# A nanobody against a plasmid stabilization protein

The target is a plasmid stabilization protein from Hyphomicrobiales, possibly one domain of it. Its site is a helical surface where nonpolar side chains lie among charged ones.

Target sequence: MRVELAAKAESDLRDIALFIAADNPARAMSFYEELETACLELARFPERFQVIHSSDGAEIRRRVYGKYVILYRFFKIRIVVLRVVRGSINLDALFDGSDSEI

Starting nanobody: QVQLQESGGGLVQAGGSLRLSCAASGNTSSIFLTGWYRQAPGKEREFVAGITSGGRTKYADSVKGRFTISRDNAKNTVYLQMNSLKPEDTAVYYCAVFTGNSGYLPKNPNYWGQGTQVTVSS

Co-folded model of the target and the binder:
Amino acid sequence: MRVELAAKAESDLRDIALFIAADNPARAMSFYEELETACLELARFPERFQVIHSSDGAEIRRRVYGKYVILYRFFKIRIVVLRVVRGSINLDALFDGSDSEI
Amino acid sequence: QVQLQESGGGLVQAGGSLRLSCAASGNTSSIFLTGWYRQAPGKEREFVAGITSGGRTKYADSVKGRFTISRDNAKNTVYLQMNSLKPEDTAVYYCAVFTGNSGYLPKNPNYWGQGTQVTVSS
């Protein structure tokens, strides 16, 4: 089972770290690593998290991690992390048609 | 693993400009974020500006519109352009780099420069 982070998810992780680094540089490092680990852990029982969107046979699932959500797709033996965003963000706006990678 | 050299500090009159440089050497490919921080005498260190390896920036409210952070990847150098300087900008300025995961949590402290003095006279 392979977990890959899409370019936008990698950017999300860096942007989160930048946000935290303004107040707590050490925590920015540790939380970056926590989120990365939480993404990699999706390889274990990838179907255990809720499907939140389905289009063209593609299912997007959500894992909650603290105040953040990890959005990912699972297909066959591949997991692609699409986004890592604040849980307060409007998820419907993320799916508003412009890009399947969201 | 990463060595940092700050430069560009000095004495300048209020309203003036300075450009700080943070040159990184060593294992620089793992750097995902570089930040500038400053510390005035008797005060806590505070964030000034940061830039991700992807180009996203963030500024403290007190410097927004006056300071610009940028990166030259060919030189492995991050710059802080400081315009419209005020006496309250007087501080030692430090750069810090955030490197990729070593596989352990909590992560080691960031790499920090030795600091460069900026003094703004009225």

Every structure and outcome here comes from a predictive model, and no binding was measured. Numbering is sequential along each chain and follows no antibody scheme.

In the starting model, the binder's three variable loops (CDR1 to CDR3) and several framework aromatics cover the target's Ala17, Leu18, Ala21, Ala22, Pro25 and Met29. Each candidate is compared with the parent sequence, the best design so far.

## CDR2 and the base of CDR3

S53Y+R56G is expected to hurt binding. In CDR2, Ser53 hydrogen-bonds to target Arg14, while Arg56 forms a salt bridge with target Asp15 and lies against Leu18. Tyr53 rests on Arg14 without the hydrogen bond, and Gly56 has no side chain to pair with Asp15. Either loss could explain the result, and the parent sequence stays.

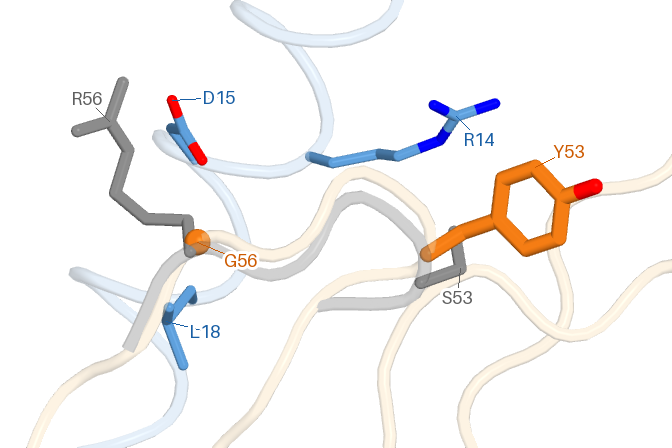
S53Y+R56G beside target Arg14, Asp15 and Leu18, with old side chains gray, new ones orange and target residues blue. Each close-up shows one of several predicted models, with close polar atoms joined by dashes; the text follows the consensus of the predictions, so the two can differ.

F98Y is predicted to diminish binding sharply. The binder's Phe98, at the base of CDR3, sits against target Ala21, Pro25 and Met29. With tyrosine, the nanobody cannot be placed reliably, so there are no new contacts to inspect. The added hydroxyl may be costly to bury among these nonpolar side chains.

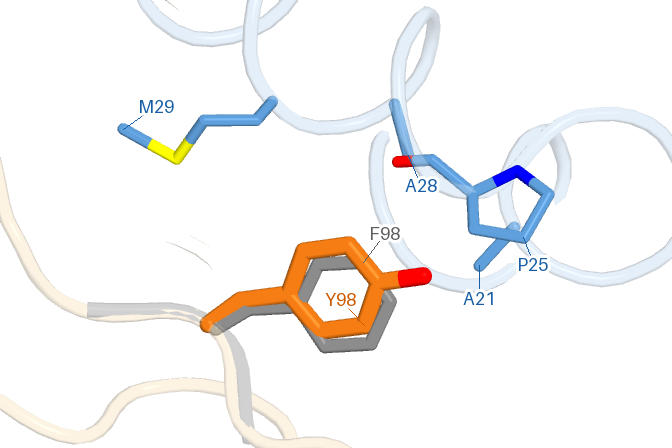
F98Y with target Ala21, Pro25, Ala28 and Met29.

R56V+F98D underperforms badly in silico. Valine cannot reproduce the salt bridge from binder Arg56 to target Asp15, and aspartate puts a charge where Phe98 meets a hydrophobic patch. Both are plausible liabilities, but this candidate has no dependable binding geometry and does not separate them.

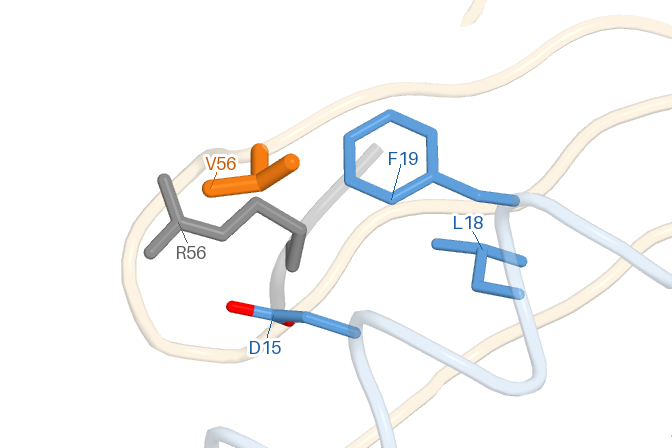
R56V with target Asp15, Leu18 and Phe19.

## The periphery of CDR3

With P106L, predicted affinity is higher. The binder's Pro106 only grazes target Glu33, and Leu106 makes no lasting contact. Binder Lys58 also loses its contact with target Phe19, so the contacts do not explain the gain. Removing proline's backbone restraint may let CDR3 settle differently. P106L enters the parent sequence.

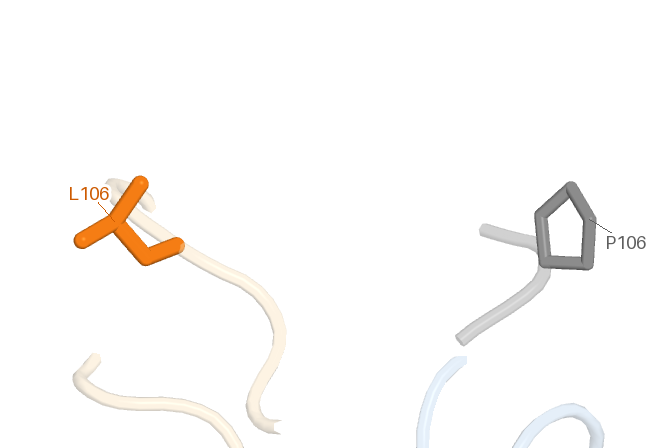
P106L, with the old binder laid onto the new pose and no target residue close enough to draw.

T99Q leaves predicted affinity essentially unchanged. The binder's Thr99 brushes target Met29 and Glu33, and Gln99 brushes only Met29. Exchanging polar side chains at such a marginal contact seems to matter little, and the candidate is set aside.

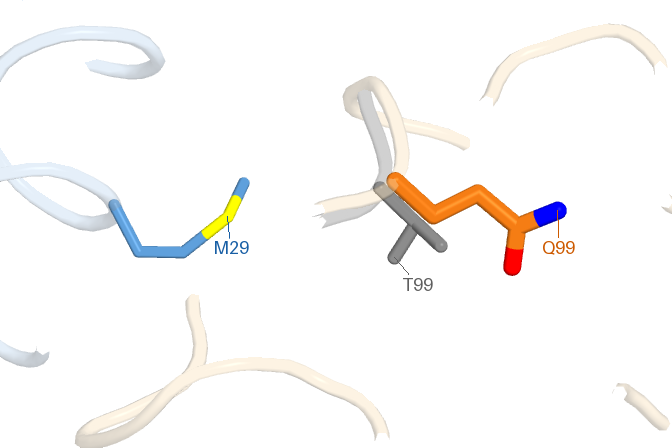
T99Q beside target Met29.

## Around target Leu18

G50V+R56W is expected to hurt binding severely. In CDR2, Gly50 lies just within reach of target Leu18, and Arg56 pairs with target Asp15. The candidate gives no trustworthy model of the complex. Valine may crowd a space that suits glycine, while tryptophan adds bulk and removes the charge needed for the salt bridge.

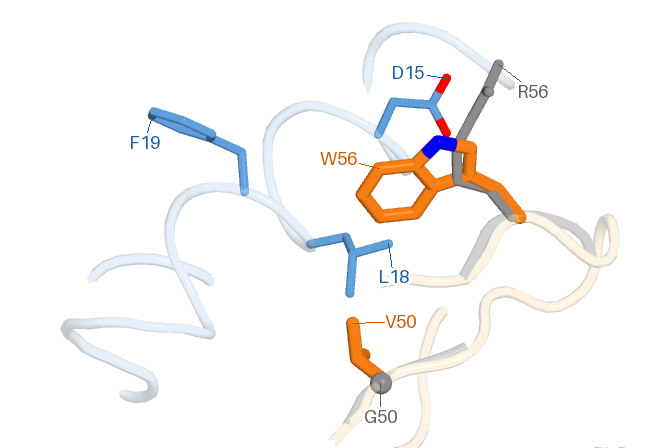
G50V+R56W laid onto the earlier design's pose, with target Asp15, Leu18 and Phe19.

For L33A+K107R, predicted affinity is much lower. Leu33 in CDR1 rests against target Ala17 and Leu18, whereas Lys107 in CDR3 has no persistent partner. The candidate's placement is uncertain. Lost hydrophobic coverage at binder position 33 is the likelier cause, although neither mutation is tested alone.

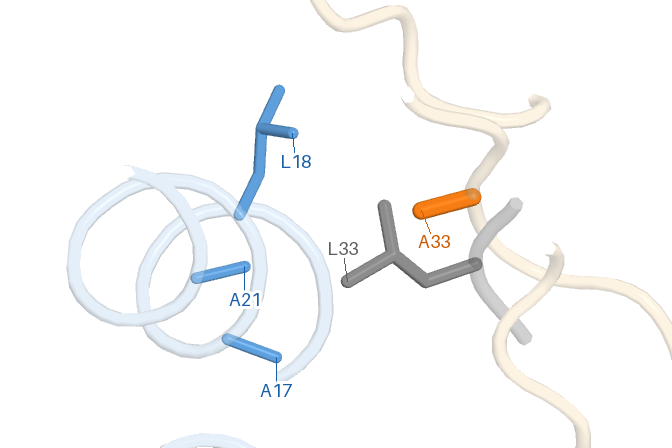
L33A with target Ala17, Leu18 and Ala21.

## CDR3 along target Pro25 to Leu40

T99Q+P109G outperforms the parent sequence in silico. Both binder positions skim target Met29 before and after, so no new contact accounts for the gain. Because T99Q alone is neutral on the same parent, the benefit probably comes from P109G, by itself or together with Gln99. Glycine may allow a loop shape that proline forbids. Both mutations are carried forward.

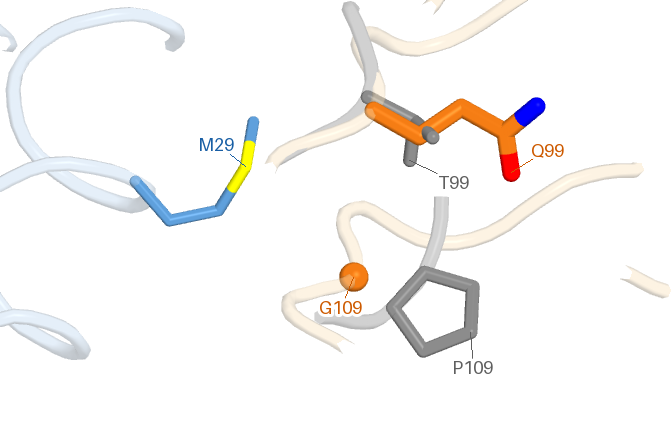
T99Q+P109G beside target Met29.

S102G+N110L is predicted to boost binding. The binder's Asn110 hardly reaches target Pro25 and Ala26, but Leu110 nestles against both and against Met29, matching a nonpolar side chain to a nonpolar surface. Binder Ser102 has no stable contact, while Gly102 lightly meets target Glu33, Glu36 and Leu40.

The neighboring binder backbone also gains hydrogen bonds, from Asn101 to target Glu33 and from Gly103 to target Glu33 and Glu36. Glycine at 102 may let the loop approach this acidic stretch more closely. Either mutation could drive the improvement, and both join the parent sequence.

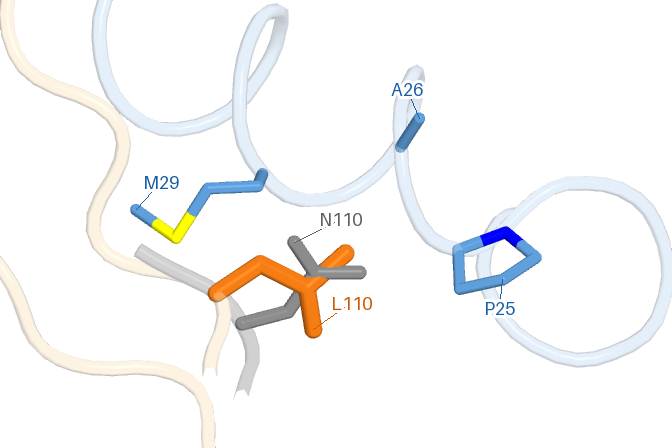
N110L with target Pro25, Ala26 and Met29.

G102S+L110G lowers predicted affinity. Gly110 gives up the leucine's contacts with target Pro25, Ala26 and Met29, and Ser102 no longer keeps in touch with the target. Binder Phe98 loses target Ala21, and the backbone hydrogen bonds from Asn101 to target Glu33 and from Gly103 to target Glu36 disappear. This supports the Gly102 and Leu110 pair without showing which matters more.

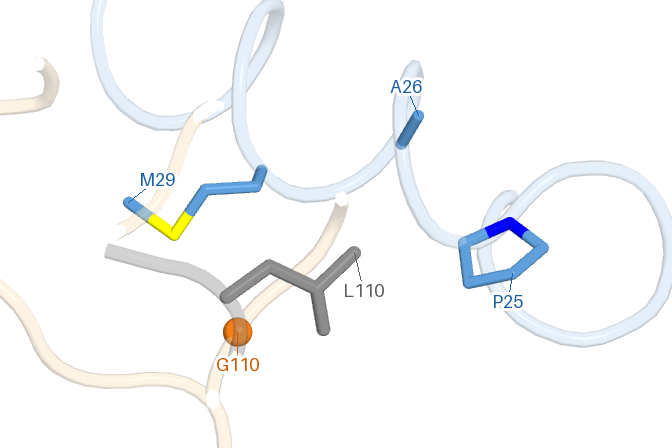
L110G with target Pro25, Ala26 and Met29.

## Where CDR1 and CDR3 meet

F32K+G102S underperforms by a wide margin in silico. Phe32 in CDR1 spans target Arg14, Ala17, Met29 and Tyr32. Lysine keeps only Arg14 and Tyr32, and brings a positive charge near that arginine. Binder position 102 again loses its light contacts, and the CDR3 backbone bonds to target Glu33 and Glu36 go too. The drop exceeds that of the previous candidate, which shares G102S, suggesting that losing the ring adds its own cost.

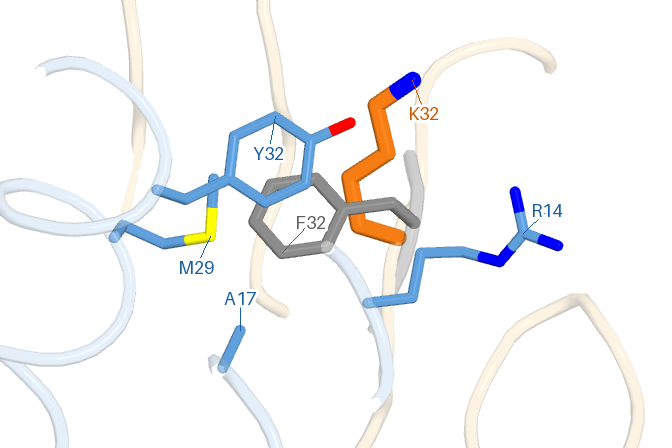
F32K with target Arg14, Ala17, Met29 and Tyr32.

L33W+G100F is predicted to diminish binding greatly. The nanobody shifts on the site, and Trp33 meets target Leu18 and Ala21 where leucine meets Ala17 and Leu18. Binder Gly100 only skirts target Met29, Tyr32 and Glu33, but Phe100 presses against Arg14, Ala17, Met29 and Tyr32.

That is the very patch that binder Phe32 occupies in the parent sequence, and Phe32 now loses Ala17, Met29 and Tyr32. Although binder Phe98 gains target Ala28, the added bulk appears mainly to displace existing packing.

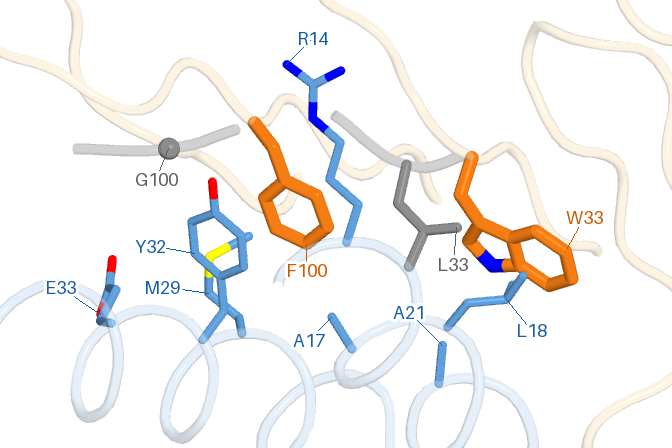
L33W+G100F with target Arg14, Ala17, Leu18, Ala21, Met29 and Tyr32.

With F98L+G100L, predicted affinity is far lower. Leu98 keeps target Met29 and reaches Ala28, but lacks the phenylalanine's contacts with Ala21 and Pro25. Leu100 leans on target Tyr32, and binder Leu33 picks up Ala21, while the CDR3 backbone bonds to target Glu33 and Glu36 vanish. Leucine may cover too little at 98, and a bulky side chain at 100 may disturb the loop's fit.

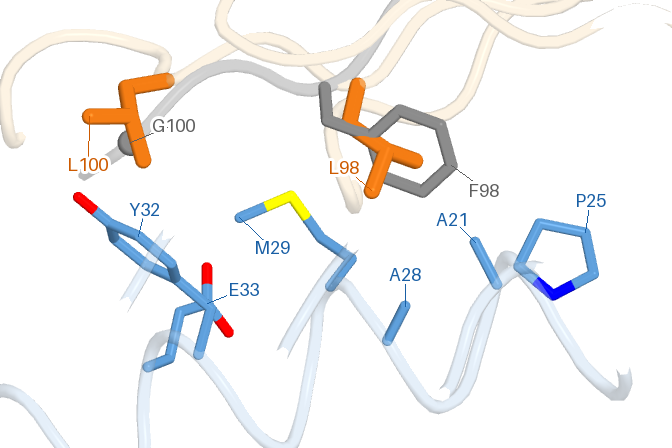
F98L+G100L with target Ala21, Pro25, Ala28, Met29, Tyr32 and Glu33.

L33V+G103A performs about like the parent sequence in silico. The shorter Val33 keeps target Leu18 but loses Ala17. Ala103 lacks the glycine's backbone hydrogen bonds to target Glu33, Glu36 and Thr37, and binder Asn101 loses its bond to Glu33. The contacts do not explain why this costs so little, and the result cautions against treating those bonds as essential. Neither mutation is kept.

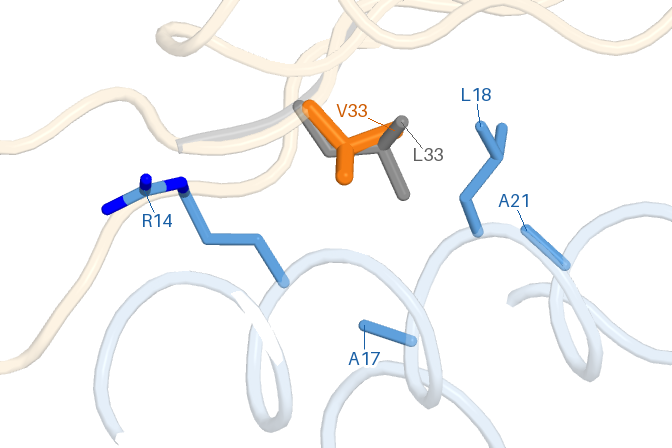
L33V with target Arg14, Ala17, Leu18 and Ala21.

## The nonpolar center and its CDR2 border

G50R+F98H is expected to hurt binding substantially. Arginine puts a long, charged side chain where binder Gly50 sits near target Leu18. Histidine offers target Ala21, Pro25 and Met29 a smaller, more polar ring than Phe98. No reliable arrangement of the complex emerges, so crowding and a polarity mismatch remain inferences.

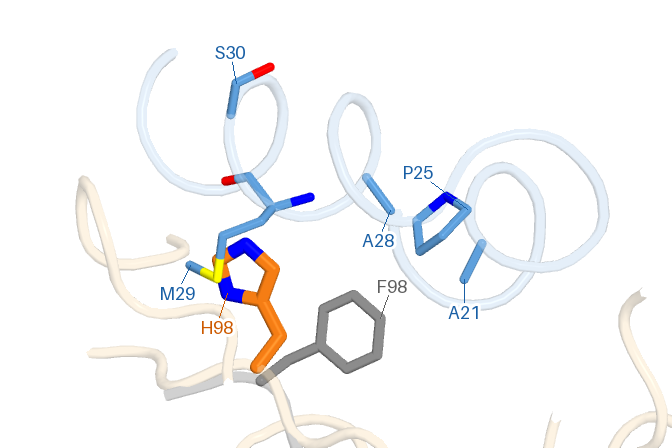
F98H laid onto the earlier design's pose, with target Ala21, Pro25, Ala28, Met29 and Ser30.

F32W+I51F strongly underperforms in silico. Trp32 retains target Arg14 but loses the phenylalanine's contacts with Ala17, Met29 and Tyr32. In CDR2, Phe51 makes only glancing contact with target Leu18, as isoleucine does. The nanobody moves, its Phe98 loses target Ala21, and its Asn101 and Gly103 lose their bonds to target Glu33. Tryptophan may be too large for this patch, though Phe51 could also distort the binder.

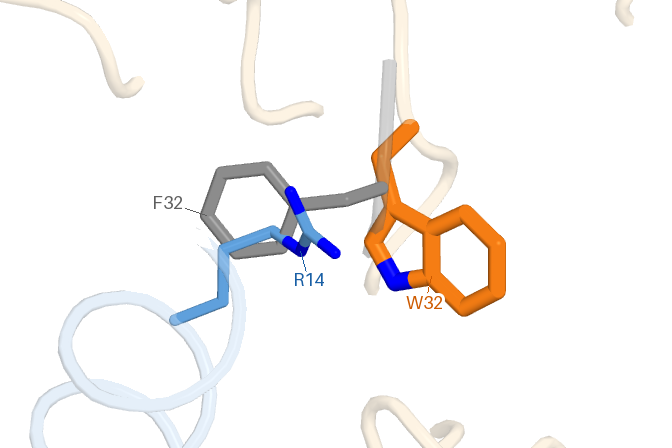
F32W beside target Arg14, with the old binder laid onto the new pose.

## The whole interface

The best design carries T99Q+S102G+P106L+P109G+N110L, all in CDR3. Its predicted affinity is much higher than that of the starting nanobody, and its interface is modelled with confidence.

Final sequence: QVQLQESGGGLVQAGGSLRLSCAASGNTSSIFLTGWYRQAPGKEREFVAGITSGGRTKYADSVKGRFTISRDNAKNTVYLQMNSLKPEDTAVYYCAVFQGNGGYLLKNGLYWGQGTQVTVSS

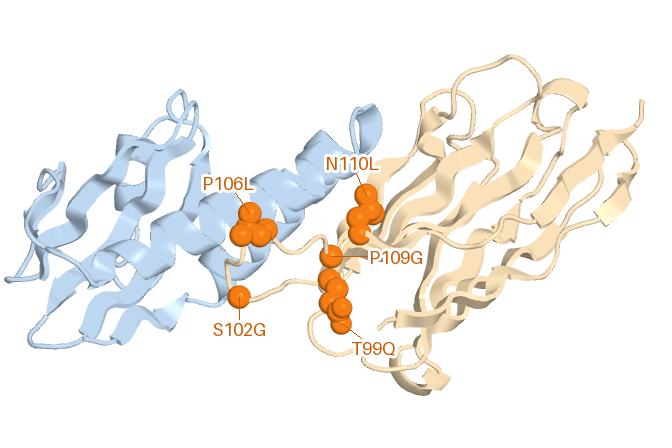
The final complex, with the target pale blue, the binder pale orange and side chains that differ from the start as orange spheres.

The predictions favor a closely fitted hydrophobic center. Binder Phe32 covers target Arg14, Ala17, Met29 and Tyr32, and binder Phe98 covers target Ala21, Pro25 and Met29. Every candidate that replaces either fares much worse, though only F98Y isolates the effect. Binder position 33 suits a medium aliphatic side chain against target Leu18, with valine apparently tolerated in place of leucine.

Around this center, the favored design keeps Arg56 paired with target Asp15, and Thr52 and Lys58 against target Leu18. Framework Tyr37, Phe47 and Trp112 meet the target's Ala21 to Pro25 stretch, but no mutation tests them.

In CDR3, the predictions favor Leu110 against target Pro25, Ala26 and Met29, together with Gly102 and replacement of the prolines at 106 and 109. The resulting loop lays Leu105 against target Glu33 and Glu34 and offers backbone hydrogen bonds to target Glu33, Glu36 and Thr37, at least some of which seem dispensable. Judging mostly from paired mutations, the changes to avoid are polarity or a different size at binder positions 32 and 98, loss of arginine at 56, alanine or tryptophan at 33, and added bulk at Gly50 or Gly100.